# Mutating a minibinder against a MarR family regulator

The target is a MarR family DNA-binding transcriptional regulator from Actinomycetes, or possibly one domain of it.

Target sequence: MTDLTQVSSTRERRPFGYWLKHIDGAIEENMSRLFAMDGLNRRGWQVLNTISYGPVTVAELDDTMDAFLSADEPTMRPCIDRFAERGWTSTADDGAVTLTEEGRRAHQRVAEQTGVLRDRMMQCLSPQEYRVLMELLQRIATHLDALAIETPGQQPSAPFPSRESGSTGHSRPQSA

Starting binder sequence: SLPEEIREALTRLHRRVRRLEARGSGADLALAARIRRHMRDAWQIIVYGNGEESELREILRILRAAERL

Modelled complex:
């Protein structure tokens, strides 16, 4: 009967959603120093990393990153404008955003730093444990997506004419 | 490298989509939309991913499939 036993018992009773939120916050905290050295936050890094694979328009970014948009930041355009002001991106006549040489250097610098830190953050898991964790997370996500469609007691709505009327749905957070 | 191959594939697909949309026939627009859907799926892996090699291979697989359309 040790202090460790008491602490373990308390943690074992916390719900699944607590751990997801805690882990996401801890990742953000561990990464924030690296991003701040280049005037970035986590979202800014995600956008810069996406542009590194270019070409991509602001509209494509907004559609793809819809899950990250909020009332305070309803579009990635301010993030893109900041990158352009820093000389990290340029925009073609068709609206496609790409990295400049300076932007590629900044991206590579941050990518190297995040790679080192990412490896350190996962050192508590074996490679096999990591693979199992990823499989379980994906399986839960798929199940929860199916539950949202089958919500008990919900009257079936007429199918909305979104991307499903002519294509598969994509990048909409409401389906998550 | 996988990142370079991905960039090159996206560039080719973007150019092809622009050409199809400029022609503007019903068939051209339908094909462009199919290609854009594949590109969007690839972008989602990029946005949520961490640059892991398995992720890069999946992205490239999707883009190669789009190139065969």
């Amino acid at each position: 009967m040790t202090d460790l036993t008491q602490v373990s018992s308390t943690r074992e009773r916390r719900p699944f959603g607590y751990w997801l939120k805690h882990i996401d916050g801890a990742i953000e905290e561990n990464m924030s120093r690296l991003f701040a050295m280049d005037g970035l936050n986590r979202r800014g890094w995600q956008v810069l990393n996406t542009i590194s694979y270019g070409p991509v328009t602001v509209a494509e970014l907004d559609d793809t990153m819809d899950a990250f948009l909020s009332a305070d930041e309803p579009t990635m355009r301010p993030c893109i404008d900041r990158f352009a002001e820093r000389g990290w991106t340029s925009t073609a006549d068709d609206g496609a955003v790409t990295l400049t040489e300076e932007g590629r250097r900044a991206h590579q610098r941050v990518a190297e730093q995040t790679g080192v830190l990412r490896d350190r953050m996962m050192q508590c898991l074996s490679p096999q444990e990591y693979r199992v964790l990823m499989e379980l997370l994906q399986r839960i996500a798929t199940h929860l997506d199916a539950l949202a469609i089958e919500t008990p007691g919900q009257q079936p709505s007429a199918p909305f004419p979104s991307r499903e009327s002519g294509s598969t749905g994509h990048s909409r957070p409401q389906s998550a | 490298s996988l990142p370079e191959e991905i960039r090159e594939a996206l560039t080719r697909l973007h150019r092809r989509v622009r050409r199809l949309e400029a022609r503007g026939s019903g068939a051209d627009l339908a094909l462009a939309a199919r290609i854009r859907r594949h590109m969007r799926d690839a972008w989602q892996i990029i946005v949520y991913g961490n640059g892991e090699e398995s992720e890069l291979r999946e992205i490239l697989r999707i883009l190669r499939a789009a190139e065969r359309l």

Every structure and outcome here reflects a computed view of the interface rather than a laboratory measurement.

Candidate 1 mutates binder arginine 7 to isoleucine and glutamate 52 to aspartate. Arg7 rests against target Tyr53, while Glu52 grazes target Arg118. Our calculations indicate that the pair is neutral toward complex formation, so the starting design remains the running best. The binder adopts a different pose, with Ile7 against target Tyr53 and Val56 and Asp52 lacking a lasting partner. The added hydrophobic contact brings no evident net benefit.

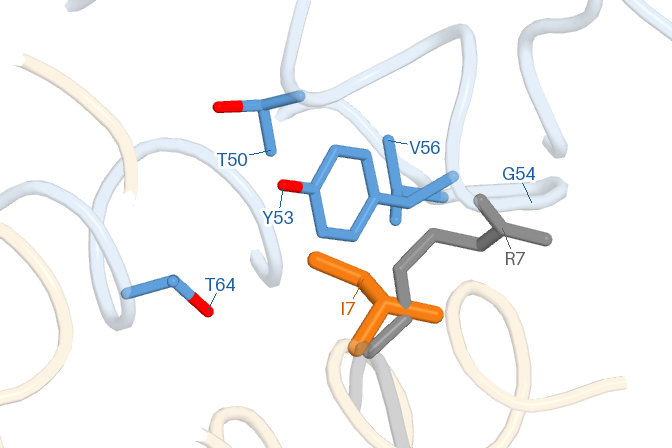
Arginine 7 (gray) to isoleucine (orange) near target Tyr53 and Val56 (blue), with the old binder overlaid on the new pose. These views use one predicted model apiece and draw its polar contacts as dashes; some don't hold up in repeat predictions, and the text doesn't count them.

Candidate 2 mutates arginine 18 to glutamine in the binder's first helix, where Arg18 forms a salt bridge with target Asp94. This variant is predicted to show stronger binding, and it becomes the running best. Gln18 only brushes Asp94, while binder Arg40 settles against target Asp63 and binder Asn50 leaves target Arg118. These contacts do not clearly explain why giving up a salt bridge helps.

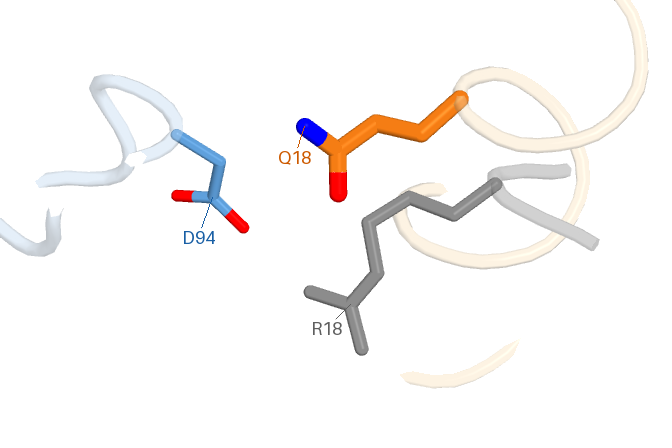
Arginine 18 to glutamine beside target Asp94.

Candidate 3 mutates arginine 7 to glutamine, glutamine 18 to asparagine and isoleucine 46 to phenylalanine. Arg7 lies near the like charge of target Arg104, Gln18 skims target Asp94, and Ile46 sits against target Thr50 and Tyr53. Checked in silico, the combination looks like a large downgrade and is dropped. The binder can no longer be placed reliably. A bulky ring may crowd position 46, but the three effects cannot be separated.

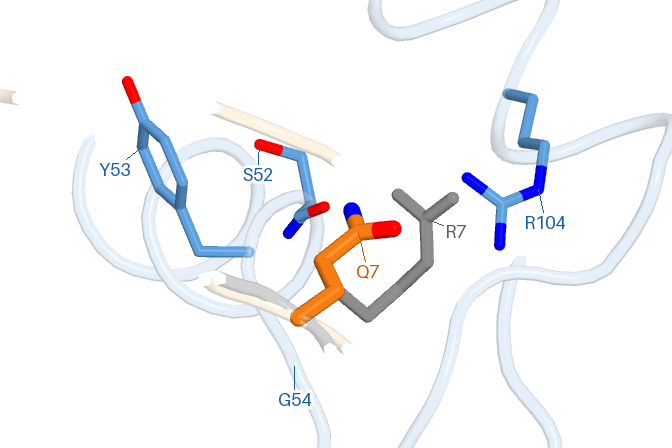
Arginine 7 to glutamine, overlaid on the earlier pose near target Tyr53 and Arg104.

Candidate 4 mutates threonine 11 to aspartate in the first helix, where Thr11 leans on target Pro55. The variant is predicted to bind less tightly than the running best and is set aside. Asp11 still meets Pro55, but binder Arg40 loses its hydrogen bond to the backbone of target Asp63. A carboxylate is probably costly to shield from water beside a nonpolar proline ring.

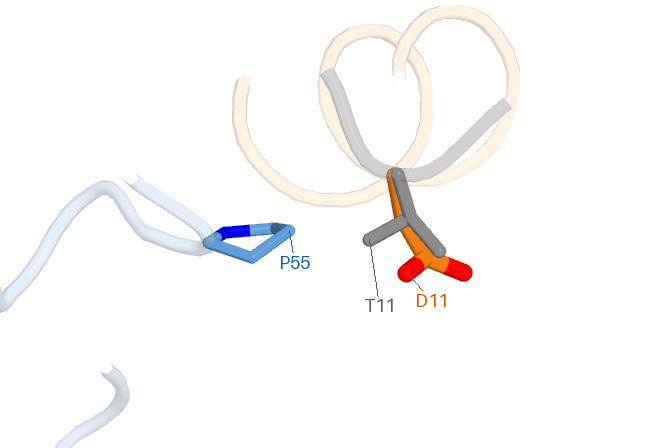
Threonine 11 to aspartate beside target Pro55.

Candidate 5 mutates tryptophan 43 to leucine, isoleucine 46 to valine and valine 47 to serine, all in the second helix. Together the original residues cover target Thr50, Tyr53, Pro55, Val56, Thr64 and Met65. When introduced, these mutations impair predicted binding and are not kept. In a shifted pose, Leu43 reaches only target Thr50 and Thr64, Val46 meets target Asn49 and Tyr53, and Ser47 meets target Gln46. Collectively, the smaller side chains probably fill this patch less well.

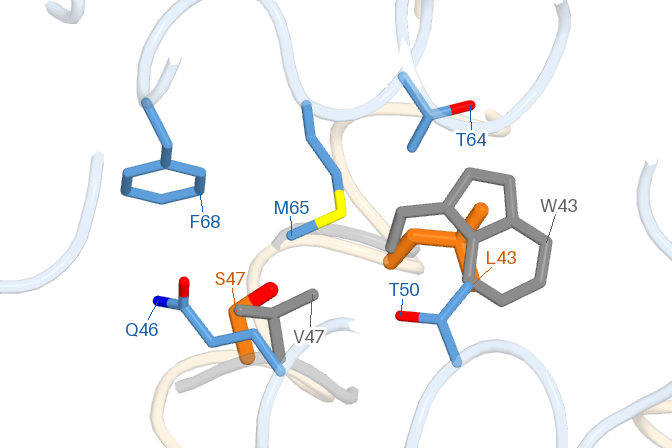
Tryptophan 43 to leucine and valine 47 to serine near target Gln46, Thr50 and Thr64, with the old binder overlaid on the new pose.

Candidate 6 mutates arginine 40 to glutamate in the second helix. Arg40 lies against target Asp63, forming a salt bridge and a hydrogen bond to its backbone. Compared with the running best, the mutation produces far looser modelled binding and is rejected. No dependable pose emerges, most likely because reversing the charge turns attraction to Asp63 into repulsion.

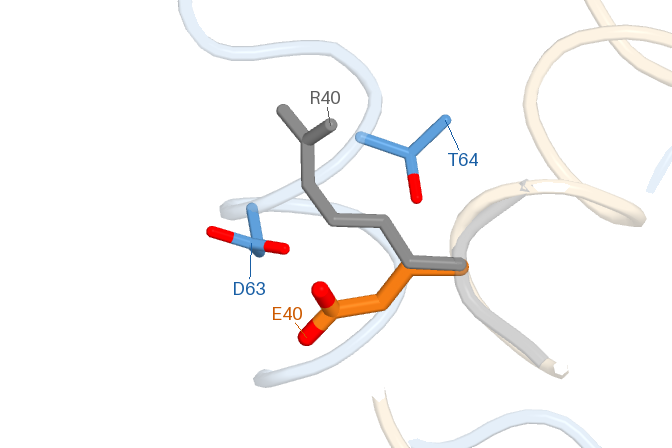
Arginine 40 to glutamate, overlaid on the earlier pose near target Asp63 and Thr64.

Candidate 7 mutates tryptophan 43 to phenylalanine, isoleucine 46 to arginine and valine 47 to alanine, which face the patch around target Thr50, Tyr53 and Thr64. Our calculations indicate that the set disfavors complex formation, so the running best stands. The binder shifts, Phe43 exchanges target Tyr53 and Pro55 for Leu61 and Met65, and Arg46 hydrogen bonds to the target backbone at Thr50, Gly54 and Pro55. Ala47 makes only glancing contact, and binder His14 switches from target Asp94 to Glu60. The new hydrogen bonds apparently fail to repay the lost packing.

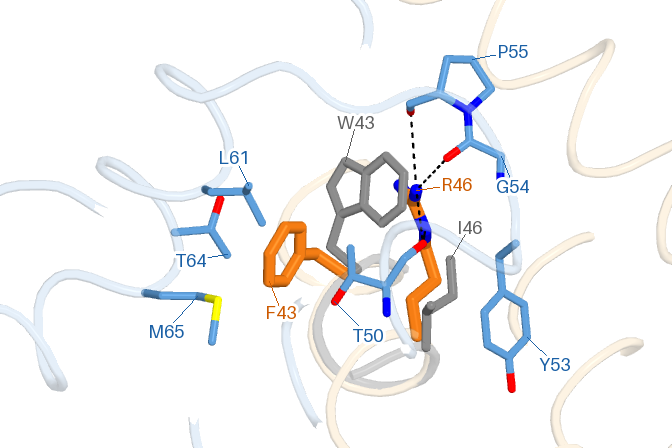
Tryptophan 43 to phenylalanine and isoleucine 46 to arginine near target Thr50, Tyr53 and Thr64, with the old binder overlaid on the new pose.

Candidate 8 mutates arginine 40 to glutamine and isoleucine 46 to glutamate. Arg40 pairs with target Asp63, and Ile46 covers target Thr50 and Tyr53. The variant is expected to bind more weakly than the running best and is discarded. In a different pose, Gln40 has no stable partner, while Glu46 hydrogen bonds to target Asn49 and Tyr53. Losing the salt bridge and charging a hydrophobic position could both contribute.

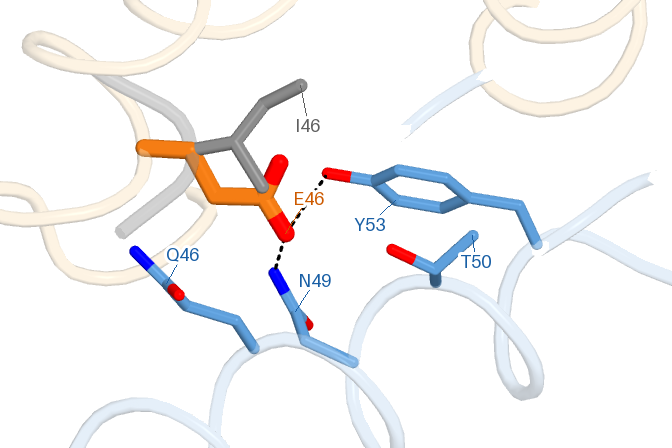
Isoleucine 46 to glutamate near target Asn49 and Tyr53, with the old binder overlaid on the new pose.

Candidate 9 mutates arginine 40 to valine and tyrosine 48 to tryptophan. Arg40 holds target Asp63, while Tyr48 touches target Phe68 and hydrogen bonds to the backbone of target Thr64. In silico this looks like a downgrade, and it goes no further. Trp48 keeps only the Phe68 contact, Val40 scarcely reaches Asp63, and a shift draws binder Ile46 and Val47 off target Thr50. The missing polar interactions are a plausible cause.

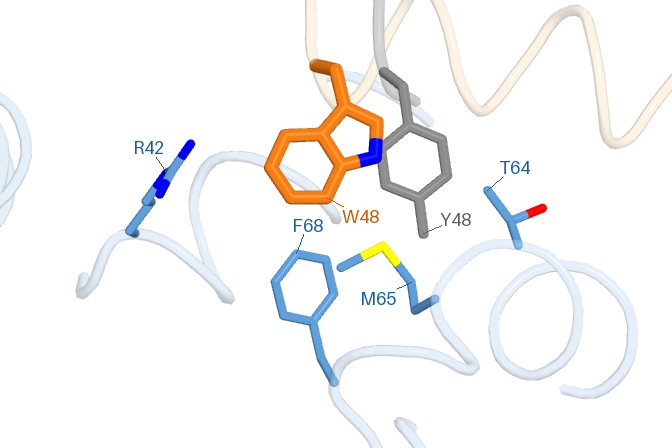
Tyrosine 48 to tryptophan near target Thr64 and Phe68.

Candidate 10 mutates tyrosine 48 to alanine, asparagine 50 to aspartate and glutamate 52 to arginine. Tyr48 contacts target Thr64 and Phe68, whereas the two loop residues have no persistent partners. The variant is predicted to bind more tightly and becomes the running best. Neither Ala48 nor Arg52 engages the target steadily, and Asp50 just grazes target Arg118. Attraction between those last two may help, but the contacts leave the gain largely unexplained.

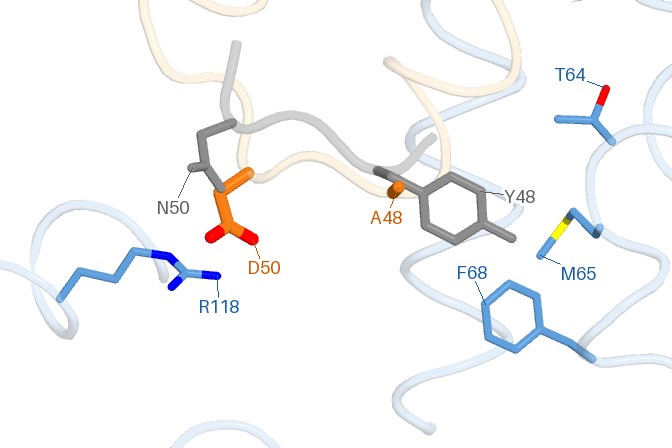
Tyrosine 48 to alanine and asparagine 50 to aspartate near target Phe68 and Arg118.

Candidate 11 mutates histidine 14 to lysine and arginine 40 to methionine. His14, in the first helix, touches target Pro55 and Ala96 and hydrogen bonds to target Asp94, while Arg40 pairs with target Asp63. Introducing both greatly impairs predicted binding, so neither is kept. The pose shifts, with Lys14 forming a salt bridge to target Glu60 and Met40 resting on target Thr64. The new bridge seems a poor substitute for the links to Asp63 and Asp94.

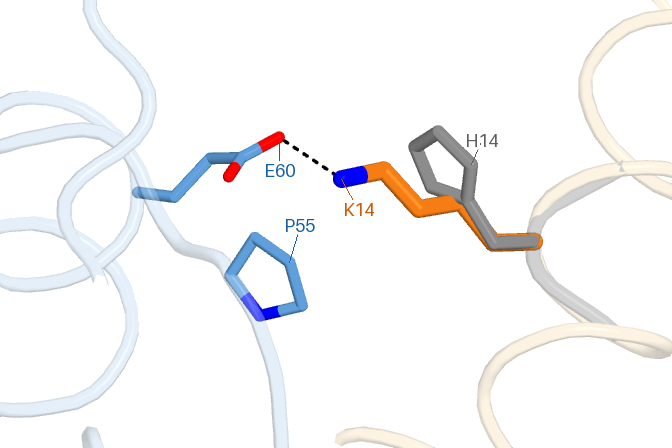
Histidine 14 to lysine near target Pro55 and Glu60, with the old binder overlaid on the new pose.

Candidate 12 mutates leucine 10 to phenylalanine and tryptophan 43 to arginine. Leu10, in the first helix, touches target Tyr53, and Trp43 spans target Thr50, Tyr53, Val56 and Thr64. The pair produces far tighter computed binding than the running best and is carried forward. Phe10 stays on Tyr53. Arg43 retains Thr50, Val56 and Thr64, adding a salt bridge to target Glu60 and a hydrogen bond to the backbone of target Pro55. Arginine's hydrocarbon stem probably preserves packing while its tip finds polar partners, although aromatic contact from Phe10 may share the credit.

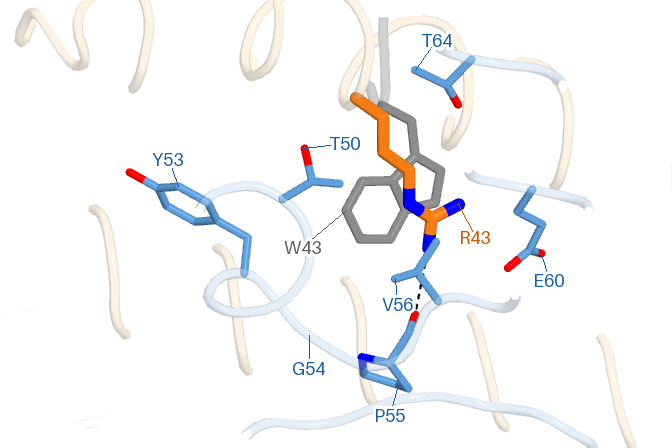
Tryptophan 43 to arginine among target Thr50, Pro55, Val56, Glu60 and Thr64.

Candidate 13 mutates glutamate 55 to aspartate in the third helix, where Glu55 has no regular contact with the target. Our calculations indicate a neutral effect on complex formation, and Glu55 stays. Asp55 is equally unengaged, so shortening this side chain while keeping its charge probably matters little.

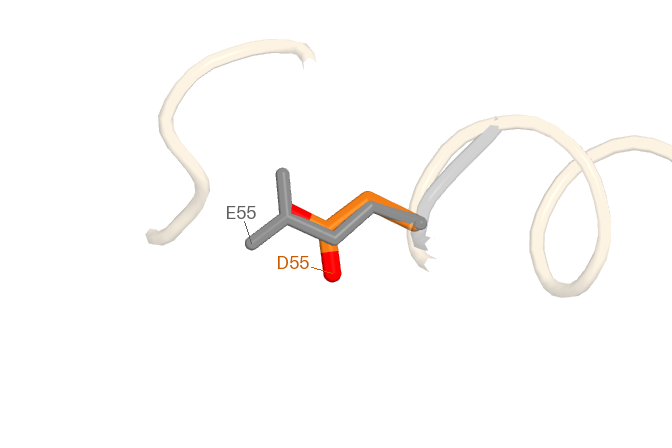
Glutamate 55 to aspartate, with no target residue near enough to draw.

Candidate 14 mutates isoleucine 46 to serine. Ile46 now nestles against target Asn49, Thr50 and Tyr53. The variant is expected to show weaker binding than the running best, so isoleucine remains. Ser46 still touches Tyr53 and hydrogen bonds through its backbone to Asn49, but it loses Thr50. This isolated change suggests that the site rewards a well-fitted hydrophobic side chain.

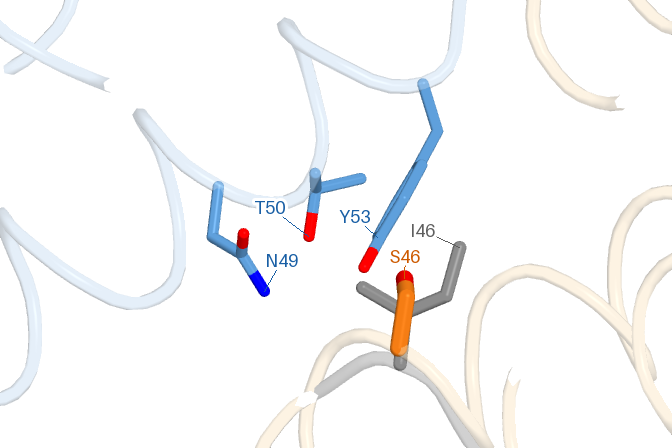
Isoleucine 46 to serine beside target Asn49, Thr50 and Tyr53.

Candidate 15 mutates glutamine 18 to alanine and aspartate 50 to asparagine. In the running best, Gln18 hydrogen bonds to target Asp94 and Asp50 forms a salt bridge with target Arg118. Checked in silico, the pair looks like a wash and is not adopted. Ala18 lets go of the target, while Asn50 stays against Arg118 with a hydrogen bond. Neither the Gln18 bond nor the charge at position 50 appears essential.

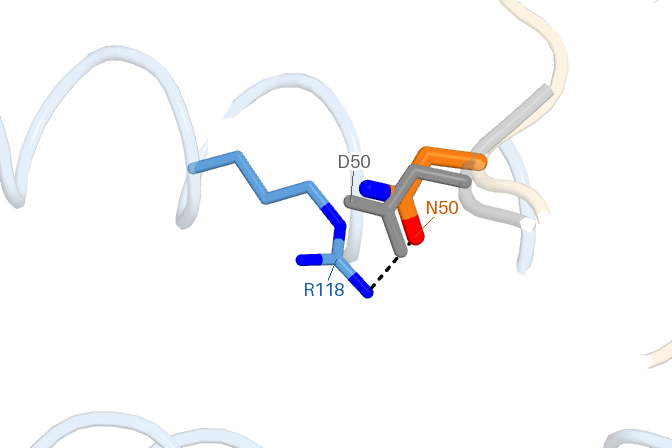
Aspartate 50 to asparagine beside target Arg118.

Candidate 16 mutates isoleucine 6 to glutamate, isoleucine 46 to leucine and aspartate 50 to leucine. Both isoleucines touch target Tyr53, Ile46 also meets target Asn49 and Thr50, and Asp50 pairs with target Arg118. The variant is modelled to bind less tightly than the running best and is dropped. Glu6 and Leu46 contact only Tyr53, and Leu50 holds Arg118 without a salt bridge. The shifted pose also breaks the bonds from binder His14 to target Asp94 and binder Arg43 to target Glu60, which may explain the decline.

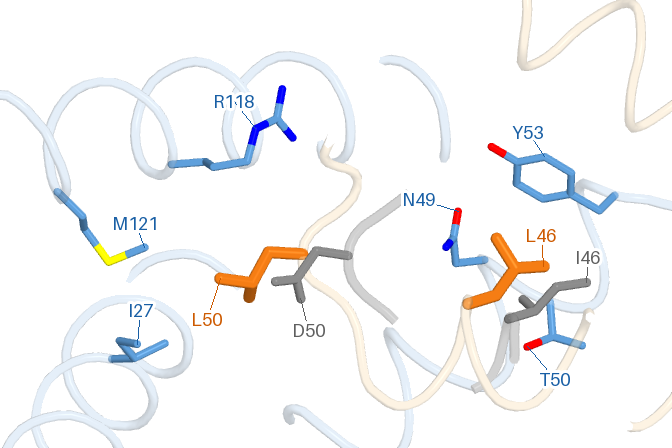
Isoleucine 46 to leucine and aspartate 50 to leucine near target Tyr53 and Arg118, with the old binder overlaid on the new pose.

Candidate 17 mutates glutamine 44 to serine in the second helix, where Gln44 lightly brushes target Thr64. When introduced, the mutation has essentially no effect on predicted binding, and Gln44 is retained. Ser44 makes the same faint contact, suggesting that this position contributes little here.

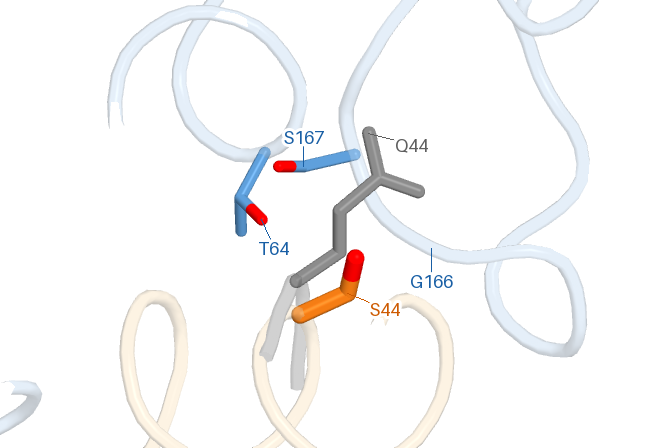
Glutamine 44 to serine near target Thr64, Gly166 and Ser167.

Candidate 18 mutates arginine 40 to lysine. Arg40 engages both the side chain and the backbone of target Asp63. Compared with the running best, lysine produces about equivalent predicted binding, so arginine stays. Lys40 loses the backbone hydrogen bond but keeps the salt bridge and also touches target Thr64. Positive charge therefore seems to be the main requirement.

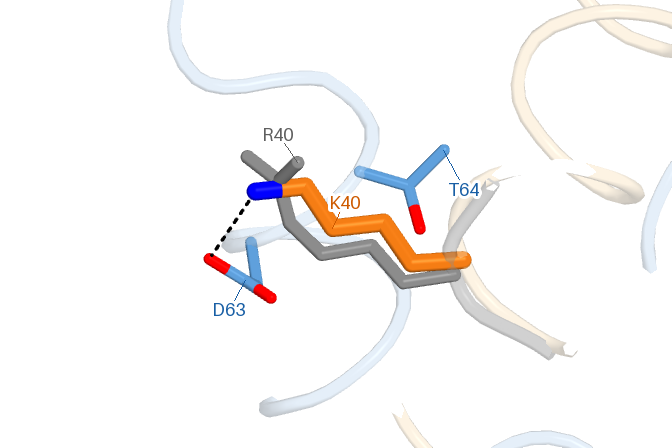
Arginine 40 to lysine beside target Asp63 and Thr64.

The overall best is candidate 12, which has a confidently modelled interface and is predicted to bind far better than the starting design. It differs from the start by Phe10, Gln18, Arg43, Ala48, Asp50 and Arg52.

Final binder sequence: SLPEEIREAFTRLHRRVQRLEARGSGADLALAARIRRHMRDARQIIVAGDGRESELREILRILRAAERL

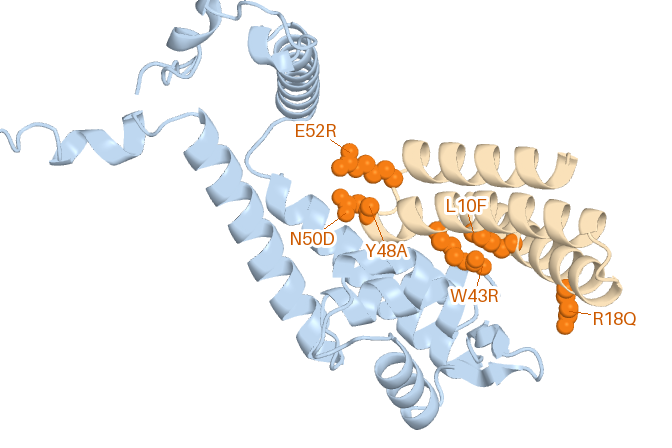
The final complex, with the target pale blue, the binder pale orange and the side chains that differ from the start as orange spheres.

The predictions favor a second helix that combines positive charge with close packing. Binder position 40 suits arginine or lysine opposite target Asp63. Position 43 suits arginine, which lies across target Thr50, Val56 and Thr64 and joins binder Arg36 in pairing with target Glu60, though its benefit is seen only alongside Phe10. Position 46 favors isoleucine against target Asn49, Thr50 and Tyr53, with binder Val47 beside it on target Gln46 and Phe68.

Around this core, the favored design surrounds target Tyr53 with the binder's hydrophobic Ile6, Phe10 and Leu56, and keeps binder His14 bonded to target Asp94. Either aspartate or asparagine at binder position 50 appears to suit target Arg118. Binder positions 44 and 55 tolerate the changes tried, and position 48 needs no aromatic ring.

The predictions argue against an acidic residue at binder position 40, aspartate at 11 and serine at 46. Every combination that neutralizes position 40 or replaces Ile46 also fares worse, even when new hydrogen bonds appear, although the accompanying mutations may share the blame.